# Side-chain swaps in a nanobody against a DUF306 protein

An arginine, long and positively charged, stands out among the mostly small or uncharged residues at this site on a DUF306 domain-containing protein from Sphingomonas sanxanigenens. The binder is a nanobody of 118 residues. All structures and binding effects described here are computed, and none has been measured.

Target sequence: MTILLILAGCAAPPASQPTSPPPPPPTADAAGLTGIWAIKAIDNQPLEGAPATIAFAGDRVSGTTGCNRFNGSFQLAGDRLTIGALGTTRMACPPPLMQRETVLLARFAAPLAVSGGAAGTLTLTGTGGETVLLERQ

Starting nanobody: QVQLVESGGGLVQPGGSLRLSCAASGFTFTNLFVNWYRQVPGQGLEWVTSIGPGGTTYYADSVKGRFTVSRDNPKSTVSLQMNSLKPEDTGVYYCMAFDVFEGDDDHWGQGTQVTVSS

The two are predicted to dock like this:
């Protein structure tokens, strides 16, 4: 007879704890990637000055760094985005835009993971954790 | 054939206003990313403003609060309202556009002269 009601001393019911990892963010597929995106931030630093964009349609990618335009092909397998060699225009711009262009084109030349976030956004993440934030237009 | 034609330039006194227009033909206009550049005497091309296909606007710091870009998709035009004009706004203003889904060349208009002078 051990009602011992130690059980009656149960404090508040235990808070529900997830027994599994939180659900992954939505993965972009080819349909979800399709469209026009503003490049809003590089490594969490908002872009200033001339806008940068990237657009996906079919297997083609195109856009502007804010200085030069680029175009090429892409493949998306799961969350892995691979952009092929890009053709670019060759306009000269002030040094901050040329530096932004160098960074963006280097990011696009390397493997990227695509993840969703807030509605209408995607994040491209490099293997070293470098990020490019996109906002749907 | 695709074409961009600028209009609305002229001579205006400091503090005055002008409205530039860029008429596009031969494009799928709703796909155009449209830009205004200016060639200031003695300097290279300077980006002024942009308007994206969805209507998002972008401004250089030197024109924020004074210039307003807008688009009229049924008329296939982009307008640049320039208020509180200064002598340093003097230059040739170019409309440049590209279809965001086509990987072809940038398309430039022939330019329109804006002169801000007493």
């Amino acid at each position: 007879m051990t009602i011992l009601l130690i059980l009656a001393g149960c404090a508040a019911p235990p808070a529900s704890q997830p027994t599994s990892p939180p659900p992954p963010p939505p993965t972009a597929d080819a349909a979800g990637l399709t469209g026009i995106w503003a490049i809003k931030a590089i490594d969490n630093q908002p872009l200033e000055g001339a806008p940068a964009t990237i657009a996906f349609a079919g297997d083609r990618v195109s856009g502007t760094t804010g200085c030069n335009r680029f175009n090429g092909s892409f493949q998306l397998a799961g969350d892995r985005l691979t952009i092929g060699a890009l053709g670019t225009t060759r306009m000269a711009c002030p040094p901050p835009l040329m530096q932004r262009e160098t960074v963006l084109l280097a990011r696009f030349a390397a493997p990227l993971a695509v993840s969703g976030g807030a509605a209408g956004t995607l994040t491209l993440t490099g293997t070293g954790g470098e990020t490019v934030l996109l906002e749907r237009q | 054939q695709v074409q961009l034609v600028e209009s609305g330039g002229g001579l205006v006194q400091p503090g005055g206003s002008l409205r530039l227009s860029c008429a596009a033909s031969g494009f799928t206009f709703t796909n155009l990313f449209v830009n205004w550049y200016r060639q200031v005497p003695g300097q290279g091309l300077e980006w002024v403003t942009s308007i994206g296909p969805g209507g998002t606007t972008y401004y250089a710091d030197s024109v924020k609060g004074r210039f307003t870009v807008s688009r009229d998709n049924p008329k296939s035009t982009v307008s640049l309202q320039m208020n509180s004009l200064k002598p340093e706004d003097t230059g040739v203003y170019y409309c440049m556009a590209f279809d965001v889904f086509e990987g072809d060349d940038d398309h430039w208009g022939q330019g329109t002269q804006v002169t801000v002078s007493s």

Numbering runs sequentially along each chain and follows no antibody scheme. The target's Arg69 lies on a strand, as do Ile36, Thr53, Ala55, Ala57, Ser62 and Thr64, while Pro51 and Gln137 lie in loops. The nanobody approaches with its three variable loops, CDR1 to CDR3, and part of its framework. Each variant carries one swap and is compared with the parent, the best design up to that point.

## Phenylalanine 98 to leucine

In the nanobody's CDR3, Phe98 rests against the target's Thr64 and Arg69. With leucine in its place, the variant is predicted to bind far less strongly than the parent and is dropped. No reliable bound arrangement emerges. Leucine is hydrophobic, but it probably cannot replace the flat ring, a shape well suited to lying along an arginine side chain.

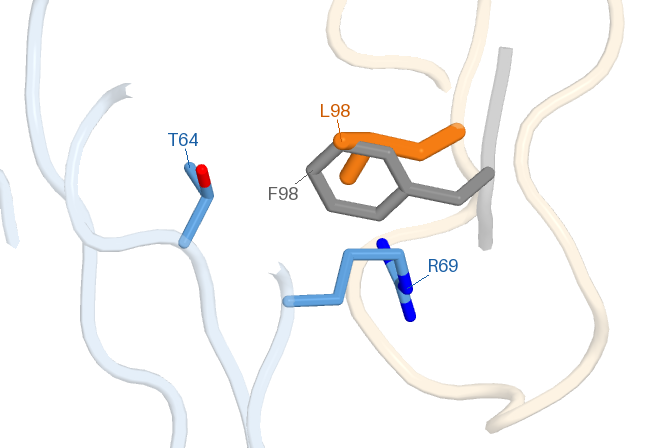
Phenylalanine 98 to leucine beside target Thr64 and Arg69, with the old side chain in gray, the new one in orange and target residues in blue. Throughout, dashed lines are the polar contacts of just the one model drawn; the text counts only contacts that most of the models share.

## Serine 50 to glycine

The nanobody's Ser50, in CDR2, touches target Pro51. Swapping in glycine is expected to leave a much weaker binder, so serine stays. The variant has no dependable placement on the target. Removing even this small side chain may open a gap beside the proline or loosen the start of CDR2.

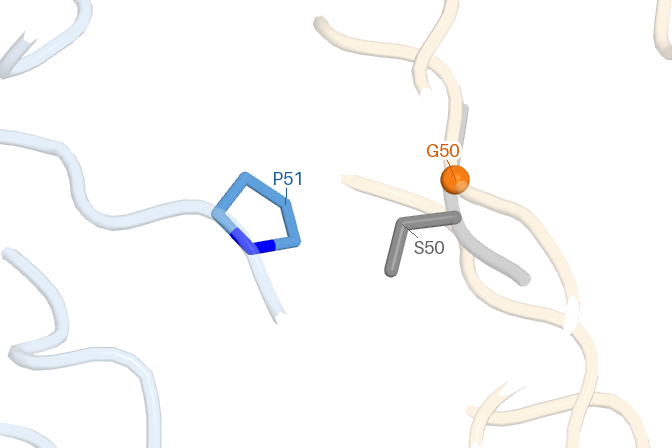
Serine 50 to glycine, shown with target Pro51.

## Phenylalanine 98 to methionine

This swap puts a flexible, sulfur-containing chain in place of the CDR3 ring that meets target Thr64 and Arg69. The predicted effect is a large reduction in affinity, and the parent is kept. The complex is too uncertain for contacts to be assigned. As with leucine, a hydrophobic side chain of roughly similar bulk appears insufficient.

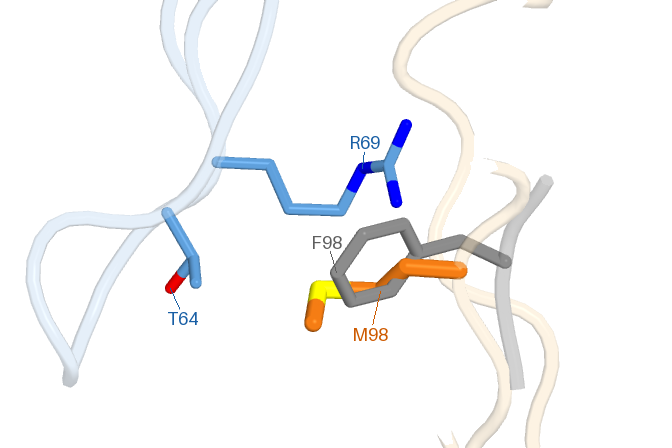
Phenylalanine 98 to methionine, shown with target Thr64 and Arg69.

## Tyrosine 58 to serine

Tyr58 of CDR2 lies against target Pro51, as do the nanobody's Phe33, Trp47 and Ser50. For serine here, the computed verdict is far worse, and tyrosine remains. The variant finds no convincing binding position. Aromatic rings stack well on proline, and serine, though it keeps a hydroxyl, presumably leaves that surface uncovered.

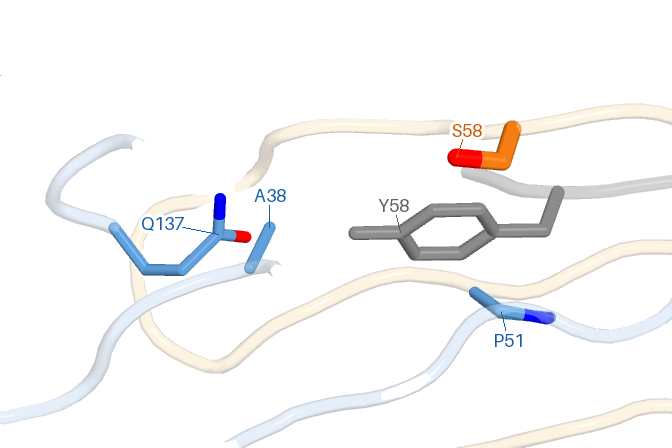
Tyrosine 58 to serine, shown with target Ala38, Pro51 and Gln137.

## Phenylalanine 101 to tyrosine

Phe101 of CDR3 covers a largely nonpolar patch formed by the target's Gly35, Ile36, Ala55 and Ala57. Introduced here, tyrosine improves the predicted affinity, and this variant becomes the parent. The ring still meets Ile36, Ala55 and Ala57, though not Gly35 in this model. No new hydrogen bond appears, so the contacts do not explain the gain.

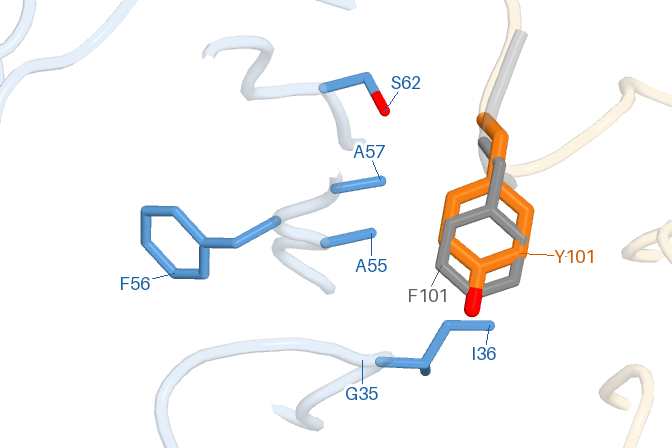
Phenylalanine 101 to tyrosine, shown with target Gly35, Ile36, Ala55, Phe56, Ala57 and Ser62.

## Glycine 54 to serine

Gly54 in CDR2 has no consistent contact with the target. Modelled binding by the serine variant resembles that of the parent, which is retained. The new side chain only grazes target Gln137, apparently too lightly to matter.

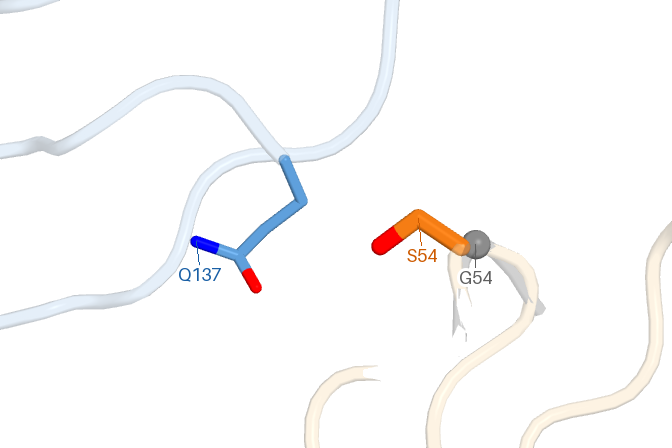
Glycine 54 to serine, shown with target Gln137.

## Aspartate 105 to glutamate

Asp105 of CDR3 brushes the target's Arg69 and Thr89. With glutamate, the variant is predicted to bind about as strongly as the parent and is not carried forward. Glu105 makes only faint contact with Arg69, while the backbone of the nanobody's Gly103 gains a hydrogen bond to that arginine. Both acids seem too peripheral for their length to count.

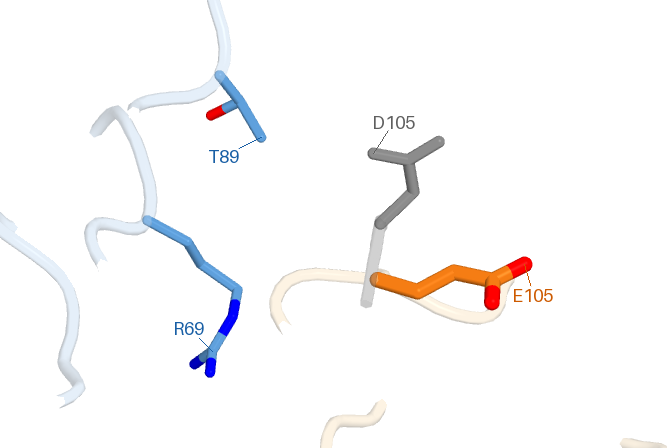
Aspartate 105 to glutamate, shown with target Arg69 and Thr89.

## Phenylalanine 98 to glycine

Here the CDR3 side chain that contacts target Thr64 and Arg69 is removed altogether. Swapping in glycine is expected to weaken binding greatly, and Phe98 stays. The variant cannot be placed on the target with confidence. Loss of the ring is again the likely cause, perhaps compounded by a more flexible loop.

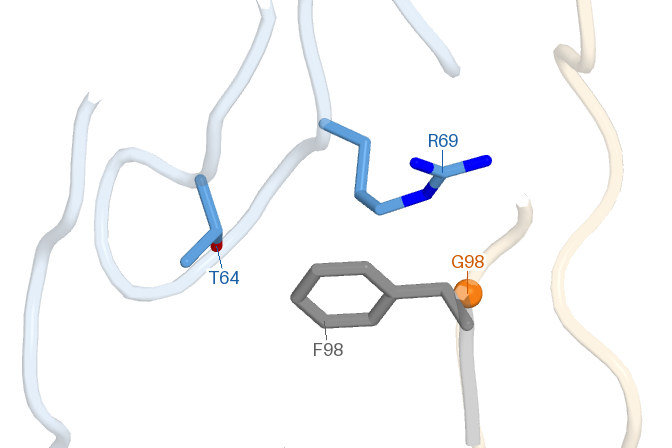
Phenylalanine 98 to glycine near target Thr64 and Arg69, with the variant laid onto the parent's pose.

## Glycine 52 to leucine

Gly52, in CDR2, makes no lasting contact with the target. The swap to leucine is predicted to be strongly affinity-enhancing, and the variant becomes the parent. Leu52 settles against the target's Thr53 and Gln137, and the nanobody's Phe33 now also reaches target Thr64. Leucine probably fills space that glycine left empty, covering the nonpolar parts of two polar side chains.

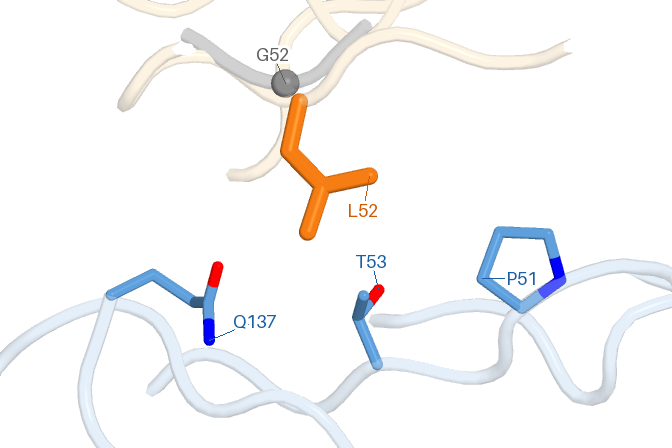
Glycine 52 to leucine, shown with target Pro51, Thr53 and Gln137.

## Phenylalanine 33 to tryptophan

Phe33 of CDR1 now spans the target's Pro51, Thr53 and Thr64. With tryptophan, the prediction is far worse, so phenylalanine is kept. No trustworthy complex is obtained. The side chain is still aromatic, which suggests that the larger double ring does not fit the space available.

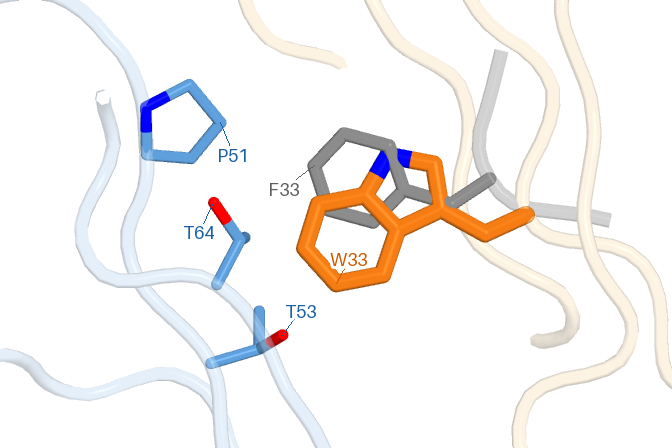
Phenylalanine 33 to tryptophan, shown with target Pro51, Thr53 and Thr64.

## Valine 100 to alanine

Val100 in CDR3 touches target Ile36 and forms a backbone hydrogen bond with target Ser62. Alanine at this position roughly conserves the predicted affinity, and the parent is unchanged. Ala100 keeps both interactions, and the nanobody's Tyr101 gains a backbone hydrogen bond to Ser62. Valine's extra methyl groups seem to contribute little.

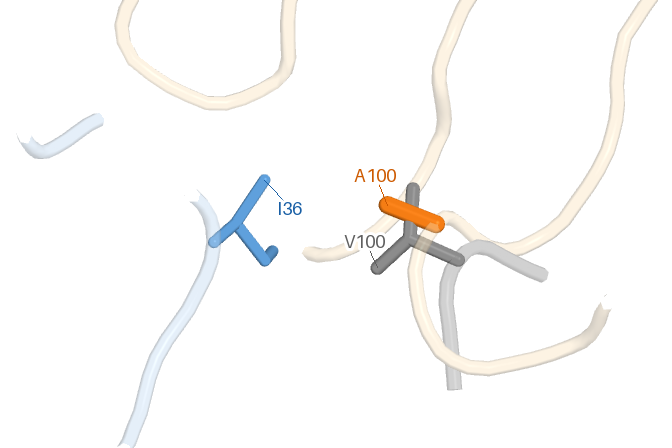
Valine 100 to alanine, shown with target Ile36.

## Glycine 54 to serine, with Leu52 present

Gly54 still lacks a regular contact with the target, but CDR2 now carries Leu52. Predicted binding by the serine variant surpasses that of the parent, and the swap is carried forward. Ser54 lies against target Gln137 and forms a hydrogen bond with it. The same swap was neutral before leucine was added, so Leu52 may hold the loop or the glutamine in a position that lets the bond form.

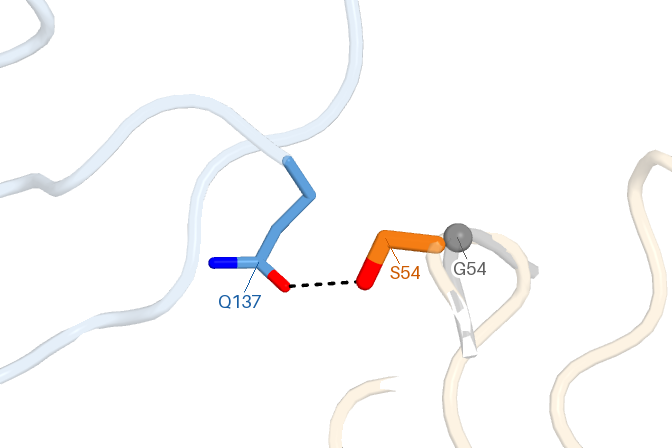
Glycine 54 to serine in the Leu52 background, shown with target Gln137.

## Leucine 52 to glutamate

The nanobody's Leu52 sits against target Thr53 and Gln137. With glutamate there, the variant is predicted to bind far less strongly than the parent and is discarded. Its position on the target is unresolved. A carboxylate enclosed here would probably give up its surrounding water without finding an opposite charge in return.

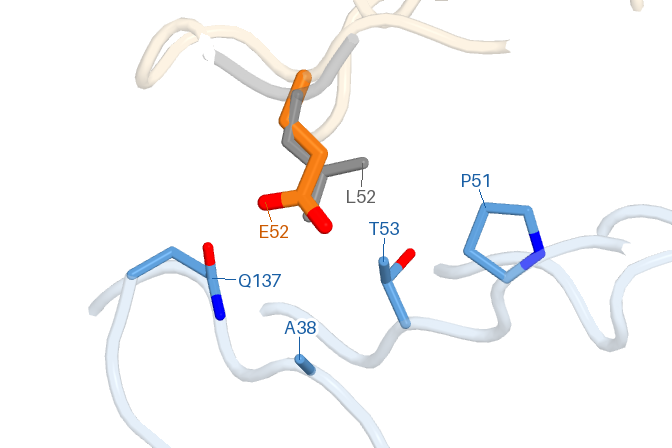
Leucine 52 to glutamate, shown with target Ala38, Pro51, Thr53 and Gln137.

## Threonine 56 to serine

Thr56 of CDR2 forms a hydrogen bond with target Gln137. Swapping in serine is expected to leave an about equally good binder, and threonine is retained. Ser56 preserves the bond, which suggests that the methyl group unique to threonine is dispensable.

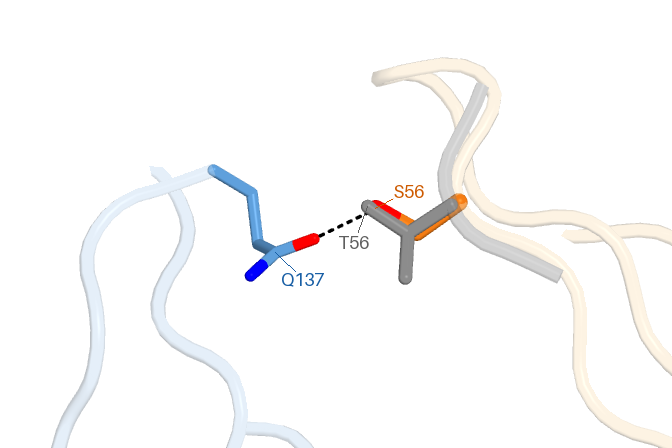
Threonine 56 to serine, shown with target Gln137.

## Leucine 52 to lysine

This swap places a positive charge where the nanobody's leucine meets target Thr53 and Gln137. It is predicted to be strongly affinity-reducing, and Leu52 stays. No credible bound structure results. Since glutamate fares similarly, the position appears to disfavor a long, charged side chain of either sign.

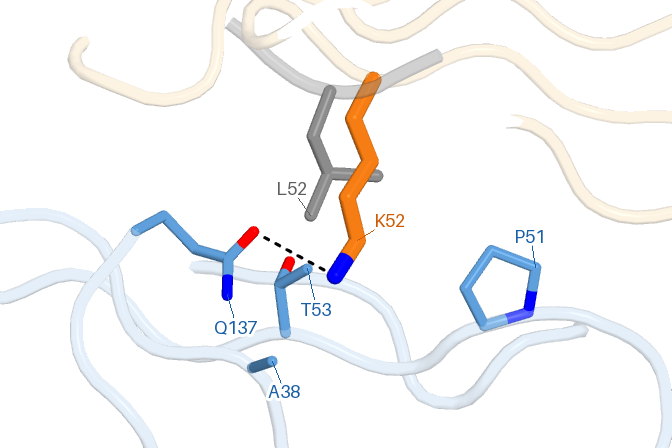
Leucine 52 to lysine, shown with target Ala38, Pro51, Thr53 and Gln137.

## Phenylalanine 98 to glutamine

A polar amide replaces the CDR3 ring lying on target Thr64 and Arg69. The computed verdict is far worse, and the parent stands. The nanobody shifts on the target, leaving Gln98 without a stable contact. Its Leu52 loses touch with target Thr53, and its Asp104 and Asp106 lose their salt bridges to Arg69. Together with the other swaps at position 98, this suggests that the ring helps seat the whole interface.

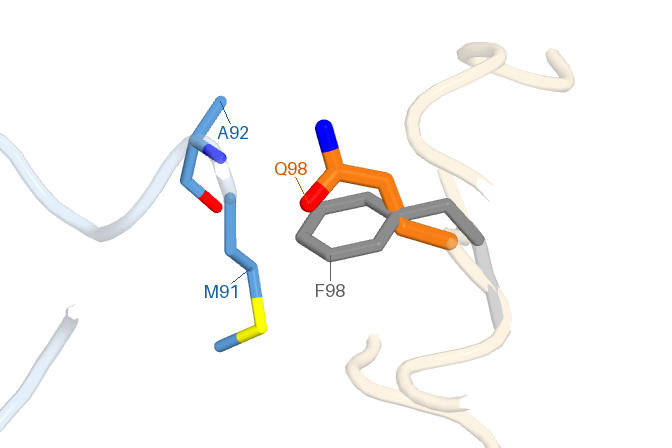
Phenylalanine 98 to glutamine, shown with target Met91 and Ala92 and with the parent laid onto the variant's pose.

## Glycine 103 to phenylalanine

Gly103 of CDR3 makes only glancing contact with the target's Arg69 and Asn71. Introducing phenylalanine leaves the predicted affinity about the same, and the swap is not adopted. The new residue lies against target Arg69, Phe70, Asn71, Thr88 and Thr89. The contacts do not explain why this wider coverage brings no gain, although the loop may pay a cost for losing its glycine.

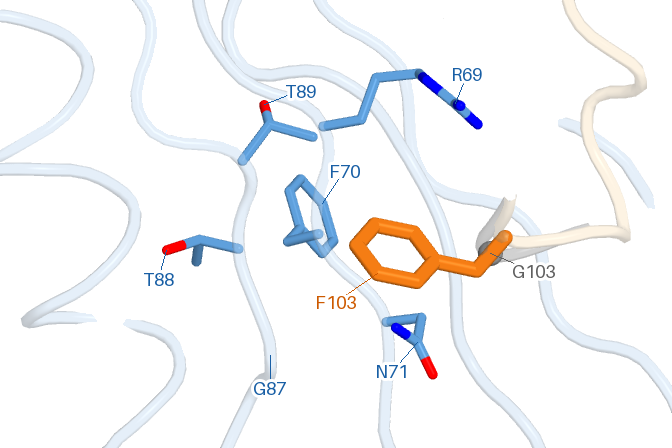
Glycine 103 to phenylalanine, shown with target Arg69, Phe70, Asn71, Gly87, Thr88 and Thr89.

## The resulting design

The best design combines three swaps: phenylalanine 101 to tyrosine, glycine 52 to leucine and glycine 54 to serine. It is predicted to bind far better than the starting nanobody, and its interface is modelled with confidence.

Final nanobody: QVQLVESGGGLVQPGGSLRLSCAASGFTFTNLFVNWYRQVPGQGLEWVTSILPSGTTYYADSVKGRFTVSRDNPKSTVSLQMNSLKPEDTGVYYCMAFDVYEGDDDHWGQGTQVTVSS

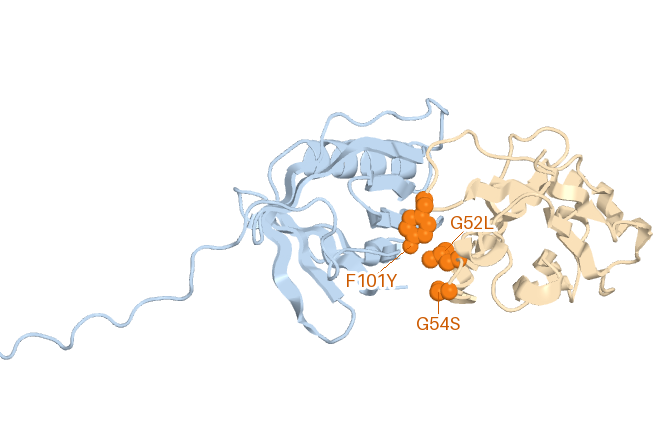
The final complex, with the target in pale blue, the nanobody in pale orange and the side chains that differ from the start as orange spheres.

## What this target wants from a binder

The predictions favor aromatic rings fitted closely to the target's surface. Phenylalanine is preferred at nanobody position 98, against target Thr64 and Arg69, and at 33, across target Pro51, Thr53 and Thr64. The nanobody's Tyr58 and Ser50 also appear important around Pro51, where Trp47 contributes an untested contact. At nanobody position 101, tyrosine is favored over phenylalanine on the target's Gly35, Ile36, Ala55 and Ala57.

Beside target Thr53 and Gln137, the models favor leucine at nanobody position 52. With that in place, serine at 54 adds a hydrogen bond to Gln137, and either threonine or serine at 56 supplies another. The nanobody's Asp104 and Asp106 form salt bridges with target Arg69, though neither is varied here. The swaps tried at nanobody positions 100, 103 and 105 make little predicted difference.

The changes to avoid in the nanobody, according to these predictions, are a non-aromatic residue at 98, tryptophan at 33, a charge at 52, and trimming the side chains at 50 or 58.